Mutations in a minibinder against lipoate--protein ligase

Target, lipoate--protein ligase: MYYGEFKAPKGVIKVSLALTGGVISEIHLSGDFFMYPEEALDDLEQLLVGAKAERAELSKLIEHFYEQRQIQAPMLTPDCFVEAIMRAVRR

Starting minibinder: SNYASESELERVAREAREEVKGWEYAGALMLHWSTMDEADAVEEKLEKDPGDIGLLMELDLLEAKKEALRPSVMEYMRIRQENGEVNQ

The two are predicted to dock like this:
Amino acid sequence: MYYGEFKAPKGVIKVSLALTGGVISEIHLSGDFFMYPEEALDDLEQLLVGAKAERAELSKLIEHFYEQRQIQAPMLTPDCFVEAIMRAVRR
Amino acid sequence: SNYASESELERVAREAREEVKGWEYAGALMLHWSTMDEADAVEEKLEKDPGDIGLLMELDLLEAKKEALRPSVMEYMRIRQENGEVNQ
């Protein structure tokens, strides 16, 4: 299991994940932040399973997720999640 | 939360909800962020004194205050979503 944190301006993202062949096989997102709708964080976790642990792919997936689901996450951009995940992977 | 008593945690939570009373729900987000800044400052002090019981208790109380504000912030976000849909 890999672990990473990213301190955003108004929150902190904590990531625990497992990789199989460079692909995310398990991921848990937690921390101190807001995301609406209430189910969005669980949906984001499920979306990321099967994704390559690479900045470009993660950015594309999470940016699309934010737009498609009309995500409200004050002061928490897709890049915050990408950075937290990449910190977990890089150790 | 192992350092502050449950009665103290409940008191802090009640007082936080009352502080939002009379505010528009948008103010709850700003209060949550201010409380987060306070908790961050306590955590910085704990890095130098990890076993300080007074600081650990203070952090427990600040975390309880942040948690108590979450429903108000979520309600604000729900209202914003409804307004955004009307204005699209």
């Amino acid at each position: 299991m890999y672990y990473g944190e990213f301190k955003a301006p108004k929150g902190v993202i904590k990531v625990s994940l497992a990789l199989t062949g460079g692909v995310i096989s398990e991921i848990h997102l937690s921390g101190d932040f807001f995301m609406y709708p209430e189910e969005a964080l669980d949906d984001l976790e499920q979306l990321l399973v099967g994704a390559k642990a690479e900045r470009a792919e993660l950015s594309k997936l999470i940016e699309h997720f934010y737009e498609q689901r009309q995500i409200q996450a004050p002061m928490l951009t897709p890049d915050c999640f990408v950075e937290a995940i990449m910190r977990a992977v890089r150790r | 939360s192992n350092y502050a008593s449950e009665s103290e945690l409940e008191r802090v939570a009640r007082e936080a909800r009352e502080e939002v009373k009379g505010w528009e729900y948008a103010g709850a987000l700003m209060l949550h962020w201010s409380t987060m800044d306070e908790a961050d400052a306590v955590e910085e002090k704990l890095e130098k004194d990890p076993g300080d019981i007074g600081l650990l208790m203070e952090l427990d109380l600040l975390e309880a205050k942040k948690e108590a504000l979450r429903p108000s912030v979520m309600e604000y976000m729900r209202i914003r979503q409804e307004n955004g849909e009307v204005n699209q």

All structures described here were predicted by computation, and each outcome came from scoring the modelled interface, with nothing measured.

The first variant changed His32 to Tyr in the binder's second helix and was far superior by the score. Histidine had rested against the target's Phe34. Tyrosine kept that contact and also reached the target's Asp32, packing against it and forming a hydrogen bond. The longer, hydroxyl-tipped ring probably suited a spot where an aromatic side chain lies beside a carboxylate. This variant became the running best.

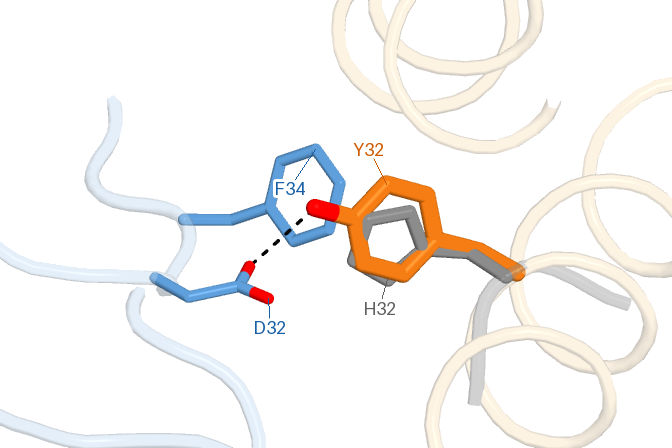
His32 to Tyr, with the old side chain in gray, the new one in orange and the target's Asp32 and Phe34 in blue. Here and below, any dashes link polar atoms that lie close in one sampled model; only those that persist from model to model count as bonds in the text.

Trp33 to Asp, at the next position in that helix, was predicted to be very harmful. Tryptophan had lain against the target's Lys10, Pro74 and Met75, and with aspartate the binder could not be placed reliably. Although aspartate could in principle pair with the lysine, it presumably could not replace the broad nonpolar face of the indole ring. Trp33 stayed.

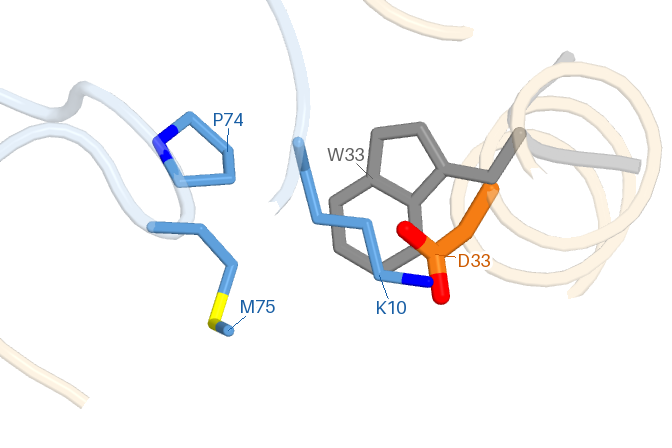
Trp33 to Asp, shown with the target's Lys10, Pro74 and Met75.

In the binder's third helix, Glu67 to Gln was predicted to be harmless, with no gain either. Neither side chain made a lasting contact with the target, so the charge removed here seemed to matter little. The mutation was not kept.

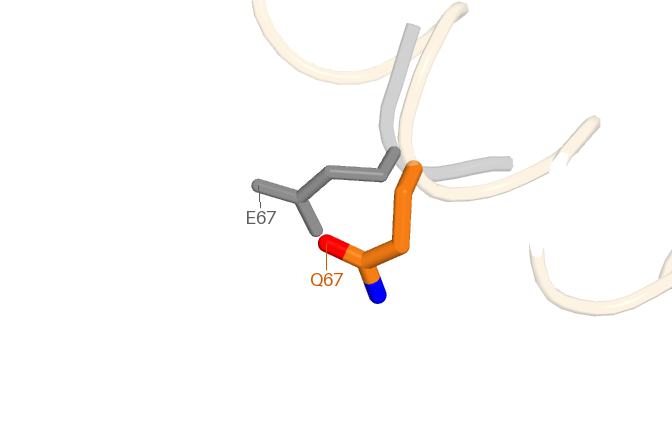
Glu67 to Gln, with no target residue near enough to draw.

One variant combined Tyr32 to Phe in the second helix with Lys66 to Ile and Arg70 to Leu in the third. It was far less likely to bind than the running best, by the model. Tyr32 had hydrogen-bonded to the target's Asp32, and Lys66 had formed a salt bridge with the same residue. Arg70 had hydrogen-bonded to the backbone of the target's Phe33 while leaning on Phe34. The nonpolar replacements could make none of those polar bonds, and no dependable arrangement of the complex emerged. This patch probably needed polar partners, though the loss could not be assigned to any one mutation. All three were dropped.

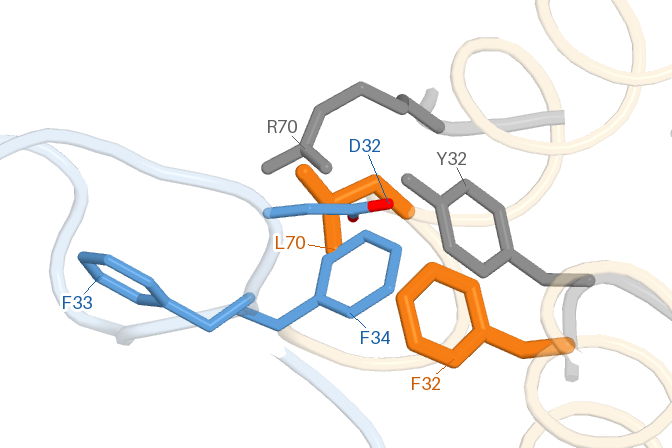
Arg70 to Leu and Tyr32 to Phe, overlaid on the earlier design's pose beside the target's Asp32, Phe33 and Phe34.

Ala28 to Leu, in the second helix, was predicted to be helpful. Neither residue consistently touched the target, so the contacts did not explain the gain. Leucine may have improved packing within the binder. It joined Tyr32 in the running best.

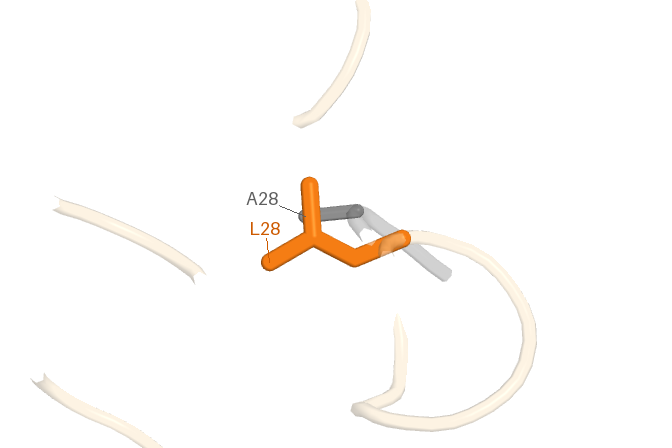
Ala28 to Leu, with no target residue within drawing range.

Changing the binder's Tyr32 to Ile gave a variant that was inferior by the score. Isoleucine still met the target's Phe34 but lost both the hydrogen bond and the packing with Asp32. The binder's Leu29, Trp33 and Met36 also lost contact with the target's Phe34, Pro74 and Gly11, respectively, and the binder's Glu63 ended up near the like charge of the target's Asp32. The shorter, branched side chain seemed to alter how the second helix sat. Tyrosine was retained.

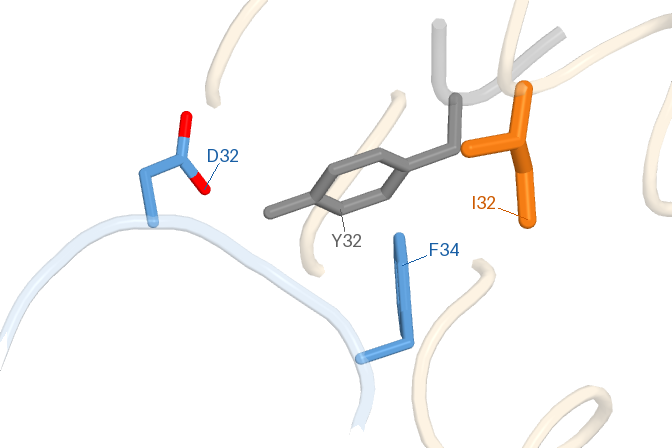
Tyr32 to Ile, next to the target's Asp32 and Phe34.

Val86 to Ala, in the loop at the binder's C-terminal end, came out about level by the score. Both side chains lay against the target's Gln72, which suggested that valine's extra bulk added little. The running best was unchanged.

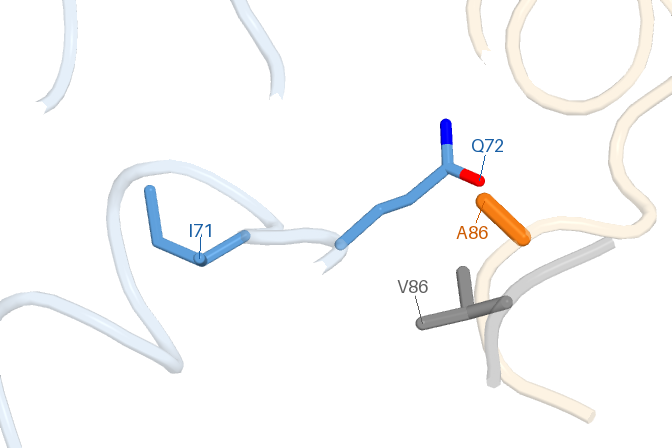
Val86 to Ala, with the target's Ile71 and Gln72.

With Ala16 to Ile in the first helix, the design was more likely to bind, by the model. The position had no persistent target contact before or after. A larger hydrophobic residue might have steadied the helical bundle, but the interface contacts offered no explanation. Ile16 was carried forward.

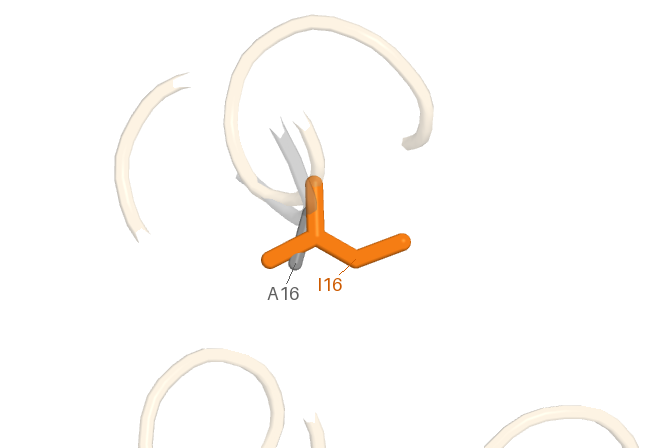
Ala16 to Ile, with no target residue close enough to show.

The next variant carried Tyr32 to His in the second helix, along with Arg70 to Lys and Val73 to Ile in the third, and was far inferior by the score. All three new side chains still touched the target's Phe34. However, His32 lacked tyrosine's hydrogen bond and packing with the target's Asp32, and Lys70 lacked arginine's bond to the backbone of the target's Phe33. The binder's Gln81 also lost its hydrogen bond to the target's Gln72. The mutations' separate shares were unknown, but preserving charge and general character apparently did not make up for those specific bonds. The variant was set aside.

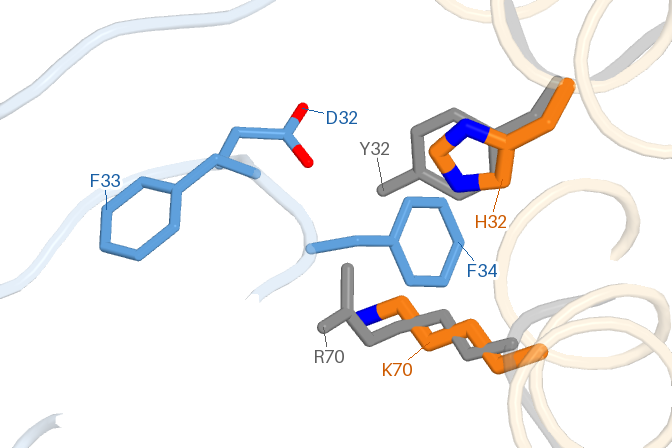
Tyr32 to His and Arg70 to Lys, with the target's Asp32, Phe33 and Phe34.

Leu29 to Trp, in the second helix, made the design much less likely to bind, by the model. Leucine had fitted against the target's Phe34 and Pro74, whereas the tryptophan variant had no well-defined placement on the target. The indole was probably too large for the space between the two proteins. Leu29 remained.

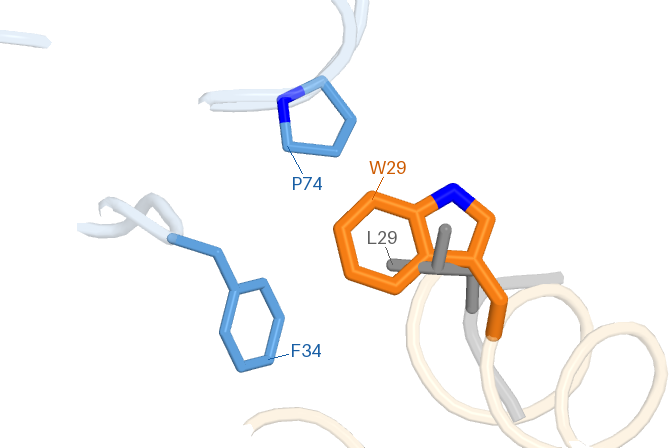
Leu29 to Trp, beside the target's Phe34 and Pro74.

Met77 to Thr, in the third helix, was predicted to be strongly harmful. Methionine had nestled among the target's Phe34, Tyr36, Gln72 and Pro74, with a backbone hydrogen bond to Gln72. With threonine, the binder's position became uncertain. A short, branched, polar side chain probably could not span that surface, and threonine is also less favorable in a helix. The running best kept Met77.

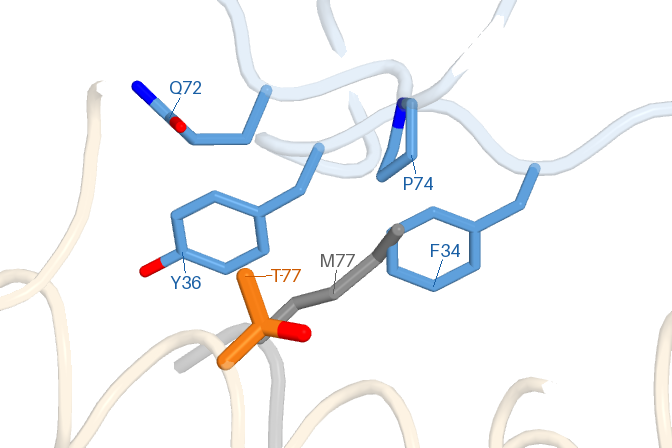
Met77 to Thr, among the target's Phe34, Tyr36, Gln72 and Pro74.

The loop mutation Val86 to Ala came up again, now with Ile16 present, and was predicted to be harmless. Valine had touched the target's Gln70 and Gln72, while alanine reached only Gln72. The lost contact seemed to count for little, and the mutation was not adopted.

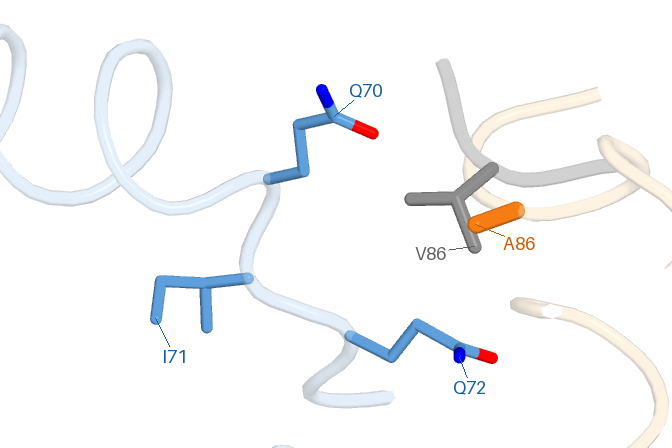
Val86 to Ala, with the target's Gln70, Ile71 and Gln72.

Ser72 to Phe in the binder's third helix left the design about as likely to bind, by the model. Neither residue engaged the target in a steady way, so the added ring apparently found nothing there to pack against. Serine stayed.

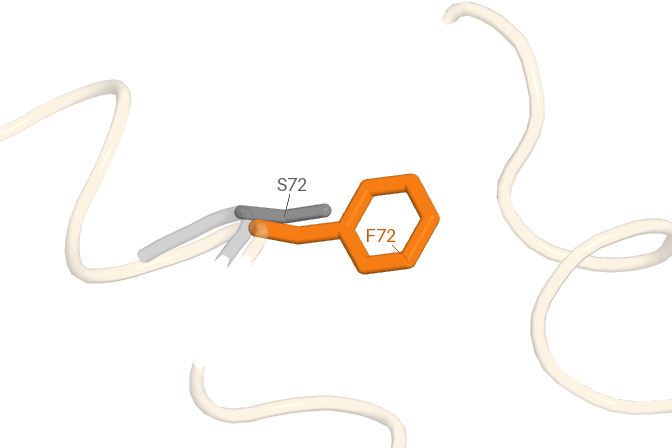
The binder's Ser72 to Phe, with no target residue near enough to appear.

Thr35 to Ile in the second helix, Tyr76 to Gln in the third and Val86 to Ala in the loop were made together, and the variant was superior by the score. Binder positions 35 and 76 had no regular target contact in either form, and Ala86 kept the target's Gln72 while losing Gln70. The contacts therefore did not account for the gain. Since Val86 to Ala had been neutral alone, the benefit probably involved one or both of the other mutations, or the combination. All three entered the running best.

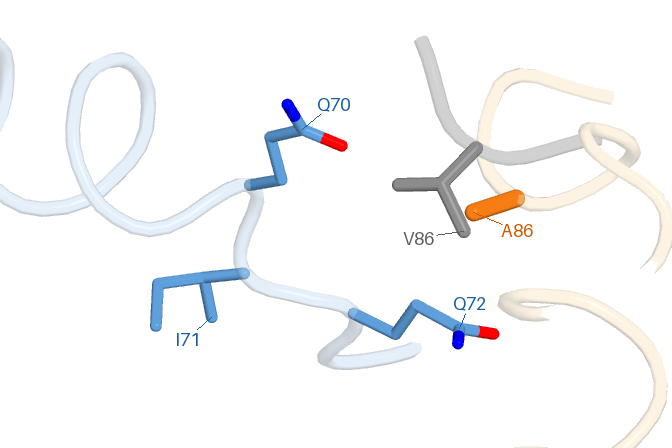
Val86 to Ala in the combined variant, with the target's Gln70, Ile71 and Gln72.

Met36 to Phe, in the binder's second helix, was neither superior nor inferior by the score. Methionine had covered the target's Lys10 and Gly11. Phenylalanine kept both and extended to the target's Lys7, Val12 and Asp32, but the wider footprint brought no predicted advantage, for reasons the contacts left unclear. Methionine was retained.

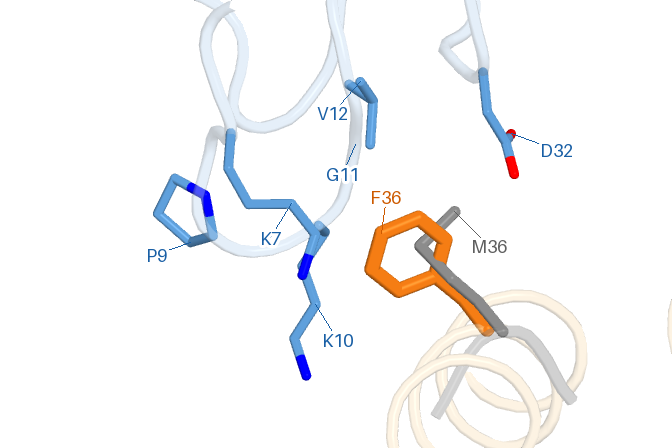
Met36 to Phe, with the target's Lys7, Pro9, Lys10, Gly11, Val12 and Asp32.

The binder's Ser72 to Ala, in the third helix, was predicted to be harmless but no help. Like serine and phenylalanine, alanine formed no stable contact with the target, consistent with a tolerant position outside the interface. The running best stood.

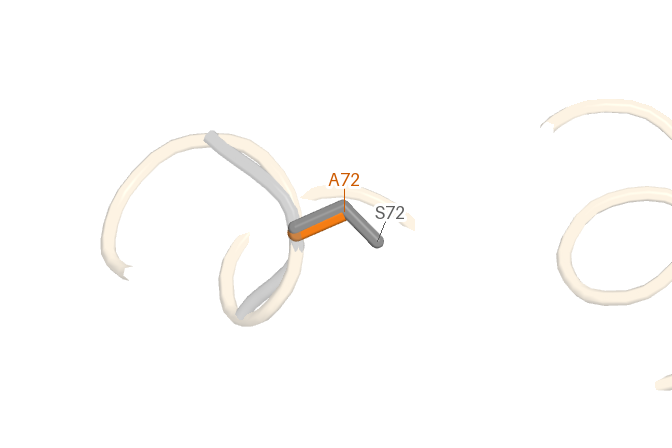
The binder's Ser72 to Ala, with no target residue close enough to draw.

Tyr32 to Val, in the second helix, was predicted to be harmful. Valine held on to the target's Phe34 but gave up the hydrogen bond and packing with Asp32. The binder's Arg70 lost a salt bridge to that aspartate, and its Leu29 and Met36 parted from the target's Phe34 and Gly11, respectively. New contacts, from the binder's Lys66 to the target's Phe34 and from the binder's Met74 to the target's Met35 and Tyr36, did not compensate. Like isoleucine, valine probably lacked the reach and polar tip suited to this site, and it was not kept.

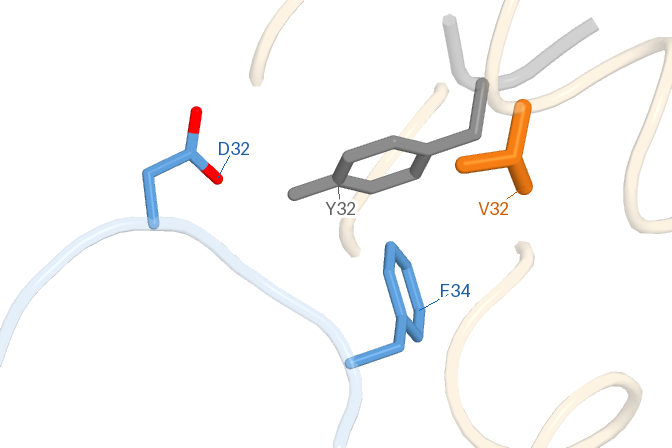
Tyr32 to Val, next to the target's Asp32 and Phe34.

The best design overall carried Ala16 to Ile, Ala28 to Leu, His32 to Tyr, Thr35 to Ile, Tyr76 to Gln and Val86 to Ala. It was far superior to the starting design by the score, and its interface was predicted with confidence.

Final sequence: SNYASESELERVAREIREEVKGWEYAGLLMLYWSIMDEADAVEEKLEKDPGDIGLLMELDLLEAKKEALRPSVMEQMRIRQENGEANQ

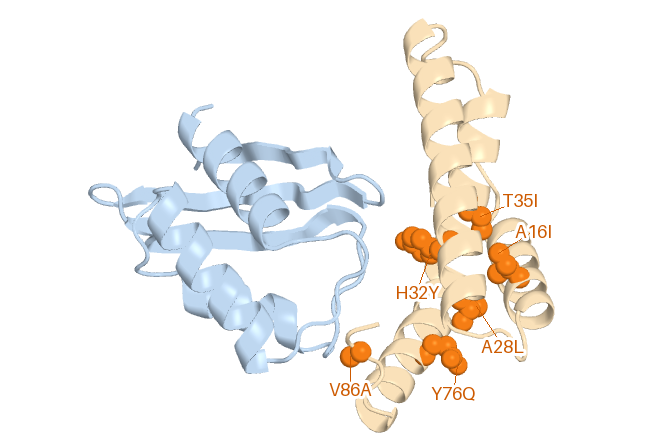
The final complex, with the target in pale blue, the binder in pale orange and the side chains that differ from the start as orange spheres.

Taken together, the predictions favored a binder that surrounded the target's Phe34 and supplied polar partners for the target's Asp32. Binder position 32 did best as tyrosine, which served both. Leu29, Trp33 and Met77 appeared to carry the nonpolar fit, with a medium aliphatic side chain at 29, a broad aromatic at 33 and a long, flexible one at 77. Lys66 and Arg70 paired with the target's Asp32, and Arg70 also bonded to the backbone of the target's Phe33, though neither was mutated alone. At the edges, the binder's Asp40 paired with the target's Lys7, and its Arg80 and Gln81 hydrogen-bonded to the target's Gln72, all untested by mutation. Away from the contacts, larger aliphatic residues were favored at binder positions 16 and 28. The predictions argued against short, branched residues at 32 or 77, aspartate at 33, tryptophan at 29, and combinations that removed the polar bonds around the target's Asp32 and Phe33.